Side-chain swaps in a nanobody against a Streptosporangiaceae HTH luxR-type domain-containing protein

The starting design is a nanobody (VHH) whose three CDR loops sit against helices and the C-terminal tail of its target, an HTH luxR-type domain-containing protein from Streptosporangiaceae.

Target sequence: MSFSEVVARSEVARSEVVRKELDIERAGLTDDELLLLAELAKGVTVDRVGRRLDVSGRTVRRRLRGICDRIGVATAIEAVAWAARRRLI

Starting design: QVQLQESGGGLVQPGGSLRLSCAASGTGVRLLFMGWYRQAPGKERELVASINIGGNADYAESVEGRFTISRDNVKNTLYLQMNSLKPEDTAMYYCRDRSSGSWGQGTQVTVSS

Folding the sequences together gives this model.
């Protein structure tokens, strides 16, 4: 194994560890899902969130239910609080 | 994918200031979850400053009050303003897109009299 190959393997391994740590912190939520929560944290309506994200209010509500289910909370405000405590938003 | 290029490092005297820039390019660049890290010789890479998707910044205790992270989404550039620099701030500084996990190549900051 060449010196260059050893260095490359070390960089790949470090990158994979950091990515796994990021996934754990976020519970697998995407940037768009976290952005949805960040917009809600501003106190704007679901319909306004929809306009900012170029989706219907119905779609926002569906995505929010999916977020709540994934992280184990019942309400939008709980999901926002969950994300804020983790400094994700 | 996101590609990151740091600049603005250099040699500066204690008490001086530098502003680091991180130019981002690639598909879907939004700079939503970003961080500055540093690595001094013989030490592990450490998070120095971060800005989250909500736009809130967090800092390592050692730099709080002296460093300021910011982003310009029009220019797709992340900044680190570093004031009141100390010799212990000497390190290679890296920009990171924490959403994708991508790293820049780094820019050297050396604080020495």
């Amino acid at each position: 194994m060449s010196f260059s190959e050893v260095v490359a393997r070390s960089e790949v391994a470090r990158s994979e560890v950091v990515r796994k740590e990021l996934d754990i912190e976020r519970a697998g939520l995407t940037d768009d899902e976290l952005l949805l929560l960040a917009e809600l944290a501003k106190g704007v309506t679901v319909d306004r969130v929809g306009r900012r994200l170029d989706v219907s209010g119905r779609t926002v509500r569906r995505r929010l239910r999916g977020i709540c289910d994934r992280i184990g909370v019942a309400t939008a405000i709980e999901a926002v609080a969950w994300a804020a405590r983790r400094r994700l938003i | 994918q996101v590609q990151l290029q740091e600049s603005g490092g250099g040699l500066v005297q204690p008490g001086g200031s530098l502003r680091l820039s991180c130019a981002a390019s690639g598909t879907g660049v939004r700079l939503l979850f970003m961080g500055w890290y540093r690595q001094a010789p013989g030490k592990e890479r450490e998070l120095v400053a971060s800005i989250n998707i909500g736009g809130n910044a967090d800092y390592a205790e050692s730099v709080e009050g002296r460093f300021t992270i910011s982003r310009d989404n029009v220019k797709n550039t992340l900044y680190l303003q570093m004031n009141s620099l100390k010799p212990e701030d000497t390190a290679m500084y890296y920009c990171r897109d924490r959403s994708s996990g991508s790293w820049g190549q780094g820019t050297q900051v050396t604080v020495s009299s």

All structures and outcomes here are model predictions, untested by experiment. Numbering is sequential along each chain and follows no antibody scheme.

Binder Arg30, Asp58 and Arg98 form salt bridges with target Asp32, Arg87 and Glu25, respectively. In CDR2, Asn52 and Asn56 hydrogen-bond to the tail's backbone, while Ile53 rests against target Asp31, Leu34 and Leu35. Each round modifies the reference, the best design so far, and is compared with it.

1. The Phe33→Trp/Arg98→Ala variant is predicted to associate with the target less readily than the starting design. Originally, Phe33 lies against target Arg26, and Arg98 contacts target Leu22 besides pairing with Glu25. The variant has no reliable pose. Losing the charge pair may matter, as may the bulkier ring.

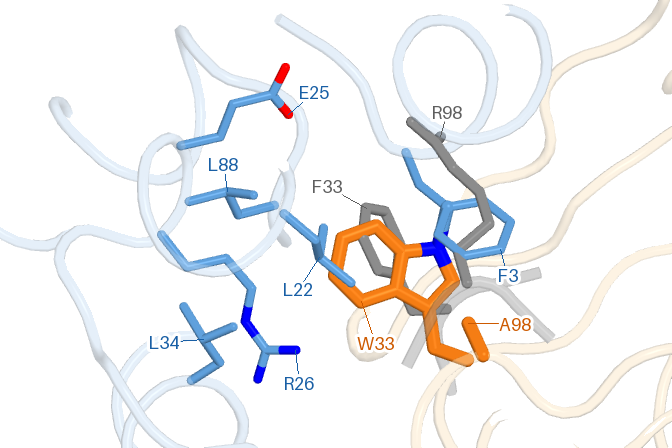
Phe33→Trp/Arg98→Ala near target Leu22, Glu25 and Arg26, with old side chains gray, new ones orange and target residues blue. These views use one predicted model apiece and draw its polar contacts as dashes; the text goes by what most predictions agree on, which may be fewer bonds.

2. Per the model, Ser99→Tyr/Gly101→Glu probably lowers affinity. In the reference's CDR3, Ser99 hydrogen-bonds to target Asp31 and Gly101 grazes target Arg19. Larger side chains could crowd this loop, although their placement is uncertain.

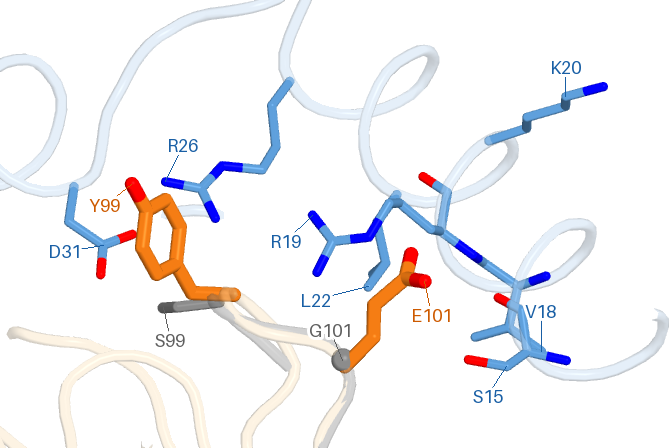
Ser99→Tyr/Gly101→Glu overlaid on the reference pose, near target Arg19 and Asp31.

3. Arg30→Ile/Gly54→Asp, applied to this nanobody, is expected to yield a looser binder. Isoleucine cannot keep the CDR1 salt bridge to target Asp32, and aspartate adds charge where glycine skims target Ala38, Leu88 and Ile89. Either could hurt, but no dependable structure distinguishes them.

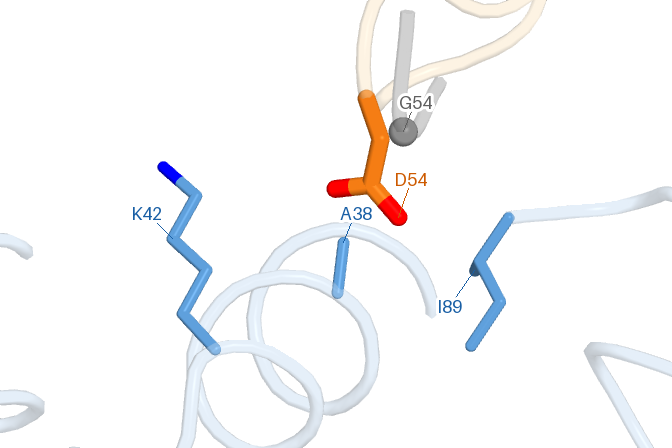
Gly54→Asp overlaid on the reference pose, near target Ala38, Lys42 and Ile89.

4. With Ser100→Trp/Gly101→Gln, the nanobody is modelled to associate less readily. Both original CDR3 residues only brush target Arg19, and the variant cannot be placed with confidence, so the contacts leave this loss unexplained.

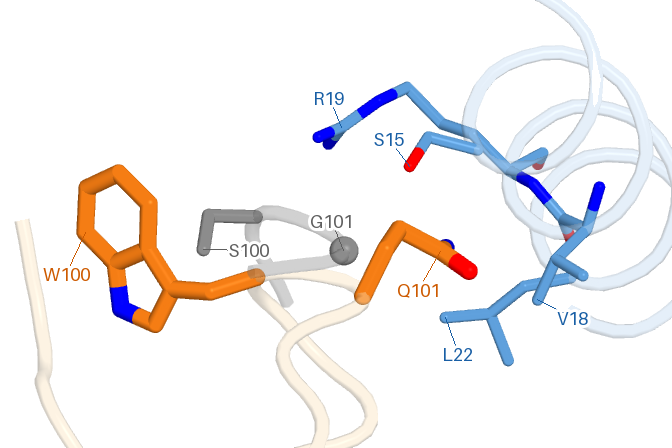
Ser100→Trp/Gly101→Gln beside target Ser15, Val18, Arg19 and Leu22.

5. Gly54→Val/Ser99→Gly probably lowers affinity, according to the model. The serine hydroxyl that bonds to target Asp31 disappears, and a branched side chain replaces the glycine near target Ala38 and the tail. Crowding there is plausible, but the bound arrangement is unresolved.

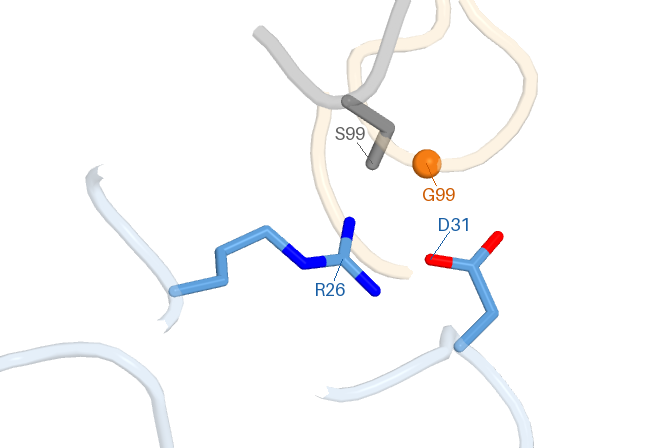
Ser99→Gly beside target Arg26 and Asp31.

6. Applying Ile53→Met/Gly54→Arg gives a predicted looser binder. Flexible methionine replaces the isoleucine seated on target Leu34 and Leu35, and no trustworthy pose emerges. Acidic, branched and basic replacements of binder Gly54 have now all accompanied losses, suggesting limited room, though none is tested alone.

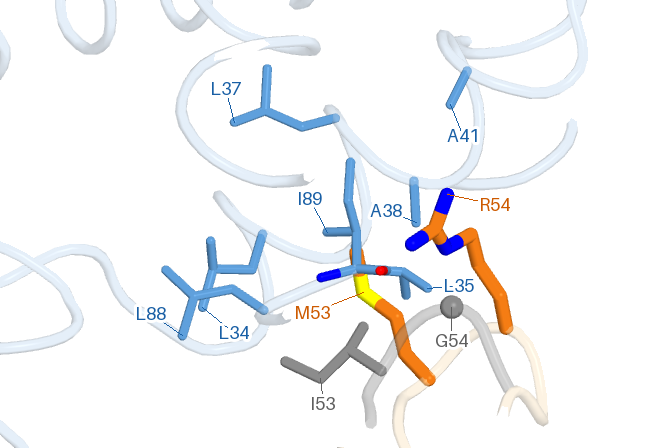
Ile53→Met/Gly54→Arg overlaid on the reference pose, near target Leu34, Leu35 and Ala38.

7. The Arg30→Gly/Asn52→Thr variant is computed to associate less readily. Glycine forfeits the charge pairing with target Asp32, and threonine may not reproduce asparagine's hydrogen bonds to the backbone of target Arg87 and Ile89. The new contacts are uncertain.

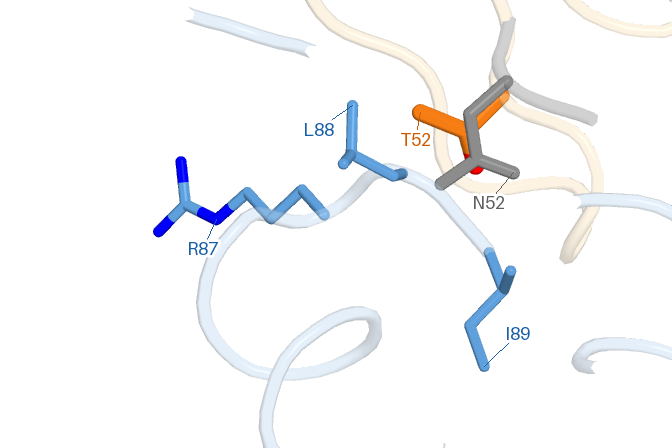
Asn52→Thr beside target Arg87, Leu88 and Ile89.

8. Per the model, Phe33→Asn/Asn52→Thr probably reduces affinity. The same threonine now accompanies removal of the aromatic ring lying against target Arg26. Without a reliable pose or a lone swap, neither change can be blamed. The starting design remains the reference.

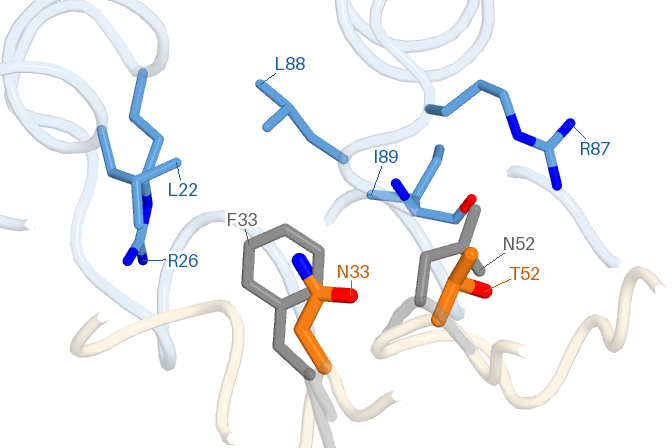
Phe33→Asn/Asn52→Thr near target Arg26, Arg87, Leu88 and Ile89.

9. Asn52→Leu/Ser99→Gly, applied to the starting design, is predicted to yield a far tighter binder. Leu52 gives up the hydrogen bonds to the tail but still lies against target Arg87 and Ile89. Gly99 loses the bond to target Asp31 and makes only glancing contacts. The pose shifts: binder Arg98 leaves target Leu22, Phe33 now meets target Leu88, and the Ile53 backbone hydrogen-bonds to that of Leu88. Nonpolar packing and a more flexible CDR3 may together allow a better seat. Both swaps are carried into the new reference.

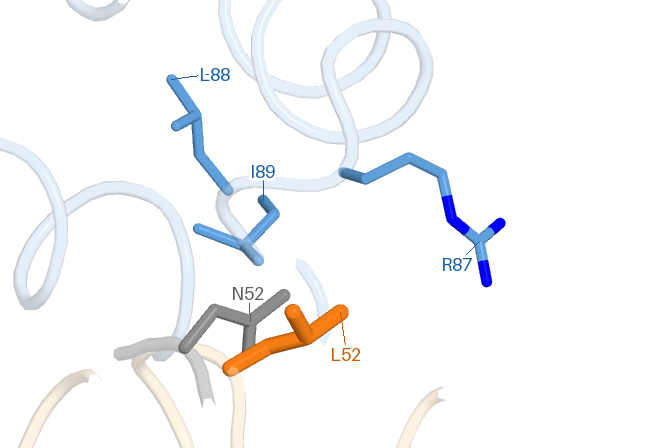
Asn52→Leu beside target Arg87, Leu88 and Ile89.

10. The Arg96→Asp/Arg98→Phe variant is expected to associate far less readily than the new reference. Arg96 only grazes target Leu22, but Arg98 supplies the salt bridge to target Glu25. The pose is undetermined, although stripping positive charge from CDR3 near that glutamate is a plausible cause.

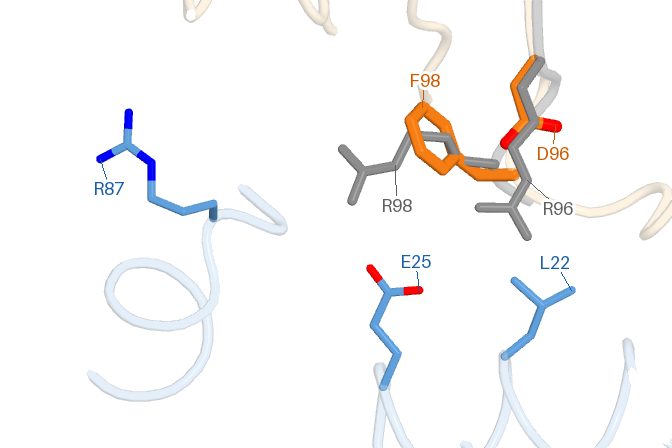
Arg96→Asp/Arg98→Phe overlaid on the reference pose, near target Leu22, Glu25 and Arg87.

11. In the model, Leu32→His/Ile53→Phe probably lowers affinity sharply. Leu32 rests against target Asp31, whereas His32 scarcely reaches target Leu35. Phe53 keeps isoleucine's contacts and extends to target Arg26 and Asp31, so broader contact is not enough. The cost may come from lost CDR1 packing, or from a ring covering charged groups without offering a hydrogen bond.

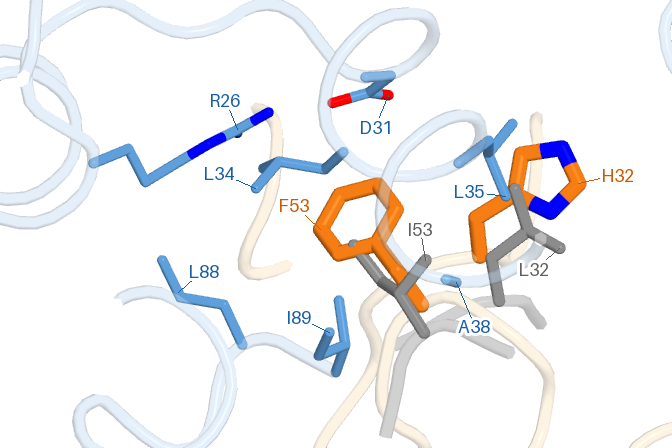
Leu32→His/Ile53→Phe near target Arg26, Asp31, Leu34 and Leu35.

12. Introducing Phe33→Ile/Ile53→Trp yields a binder computed to be much looser. The reference sets Phe33 against target Leu88 and Ile53 against target Leu34 and Leu35. Reshaping both hydrophobic contacts may spoil the fit, though no dependable structure confirms this.

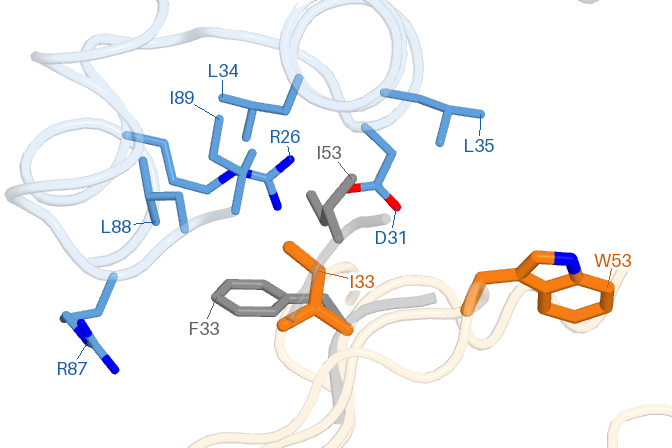
Phe33→Ile/Ile53→Trp overlaid on the reference pose, near target Leu34, Leu35 and Leu88.

13. With Asp58→Asn/Gly99→Leu, the nanobody is predicted to associate far less readily. Asparagine lacks the charge that pairs with target Arg87, and leucine adds bulk where glycine skims target Leu22, Arg26 and Asp31. Both are possible costs, but the variant's placement is unclear.

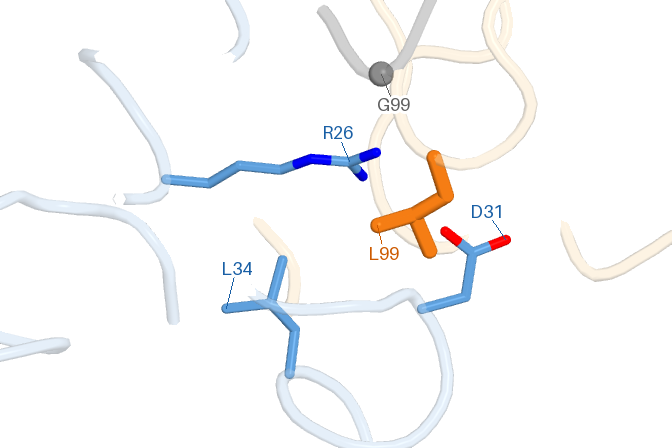
Gly99→Leu beside target Arg26, Asp31 and Leu34.

14. Per the model, Leu52→Ile/Gly101→Trp probably causes a large drop in affinity. Isoleucine branches closer to the backbone and may fit differently against target Arg87 and Ile89. Tryptophan may be too large where glycine brushes target Val18 and Leu22. Neither new side chain can be reliably located.

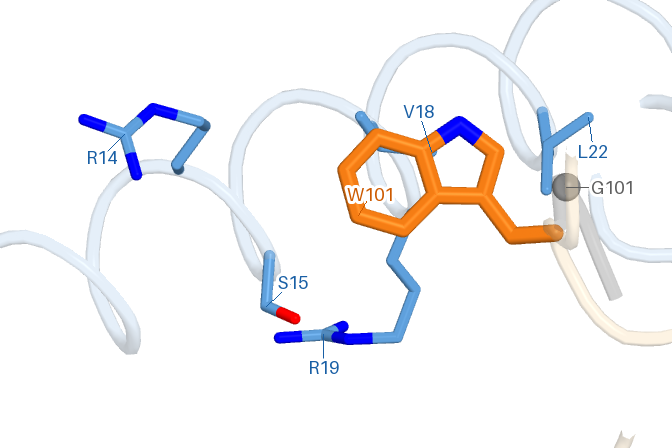
Gly101→Trp overlaid on the reference pose, near target Val18, Arg19 and Leu22.

15. Phe33→Glu/Gly101→Val, applied to the reference, is expected to yield a far looser binder. A carboxylate replaces the ring on target Leu88, a poor chemical match, and valine enlarges the CDR3 position near target Val18 and Leu22. With the pose unresolved, their shares of the loss are unknown.

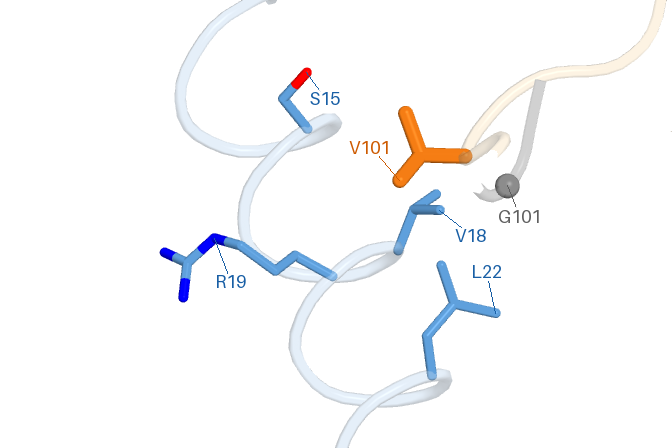
Gly101→Val overlaid on the reference pose, near target Val18, Arg19 and Leu22.

16. The Arg30→Tyr/Ser100→Arg variant is modelled to associate much less readily. Tyrosine cannot form the salt bridge with target Asp32. An arginine added where Ser100 merely grazes target Leu22 preserves net charge but apparently does not compensate. No reliable arrangement emerges.

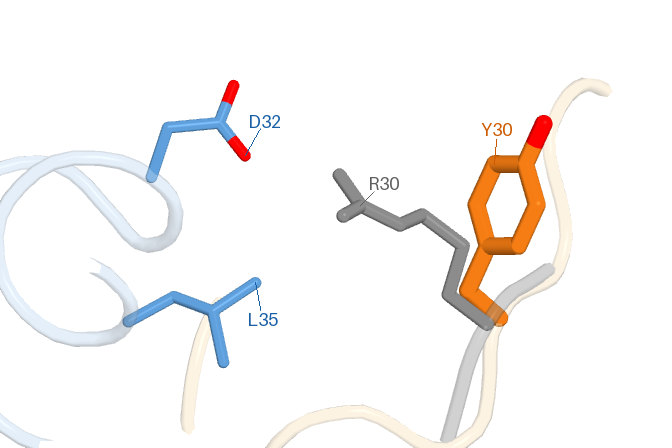
Arg30→Tyr overlaid on the reference pose, near target Asp32 and Leu35.

17. Per the model, Ile53→Tyr/Ala57→Thr probably boosts affinity greatly. Tyr53 retains the packing against target Leu34 and Leu35 and the backbone bond to Leu88. It adds packing against target Asp31 and Leu88, plus hydrogen bonds to Arg26 and Asp31. The backbone of binder Gly99 also gains a bond to target Arg26. Binder position 57 makes no lasting target contact before or after. The hydroxyl, which phenylalanine lacks in round 11, may suit this mixed nonpolar and charged patch, but the partner swaps differ and its effect is not isolated. Both swaps are kept.

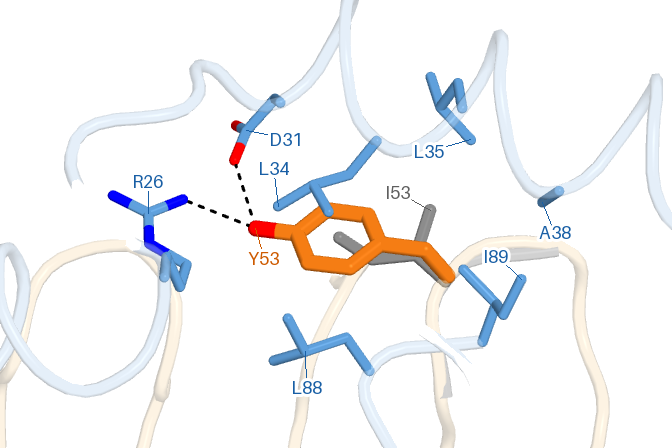
Ile53→Tyr beside target Arg26, Asp31, Leu34, Leu35 and Leu88.

The best design overall carries Asn52→Leu/Ile53→Tyr/Ala57→Thr/Ser99→Gly. It is predicted to bind far more tightly than the starting design, and its interface is modelled with confidence.

Final design: QVQLQESGGGLVQPGGSLRLSCAASGTGVRLLFMGWYRQAPGKERELVASILYGGNTDYAESVEGRFTISRDNVKNTLYLQMNSLKPEDTAMYYCRDRGSGSWGQGTQVTVSS

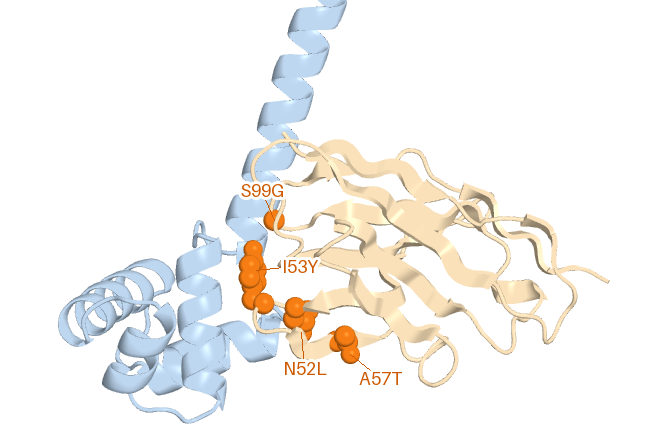
The final complex, with the target pale blue, the binder pale orange and side chains that differ from the start as orange spheres.

For this target, the predictions favor a hydrophobic center flanked by complementary charges. At the center, they favor tyrosine at binder position 53, covering target Leu34, Leu35 and Leu88 while hydrogen-bonding to Arg26 and Asp31, and leucine at 52 against target Arg87 and Ile89. Binder Leu32 adds packing against target Asp31 and Leu35, as Phe33 does against target Glu25 and Leu88. Around these, binder Arg30, Asp58 and Arg98 pair with target Asp32, Arg87 and Glu25, and a small residue at binder position 99, here glycine, offers its backbone to target Arg26.

The predictions disfavor removing those charge pairs, placing polar residues at binder positions 32 or 33, enlarging binder Gly54, Ser100 or Gly101, and using methionine, phenylalanine or tryptophan at 53. Because every swap is tested with a partner, these preferences for individual positions remain inferences.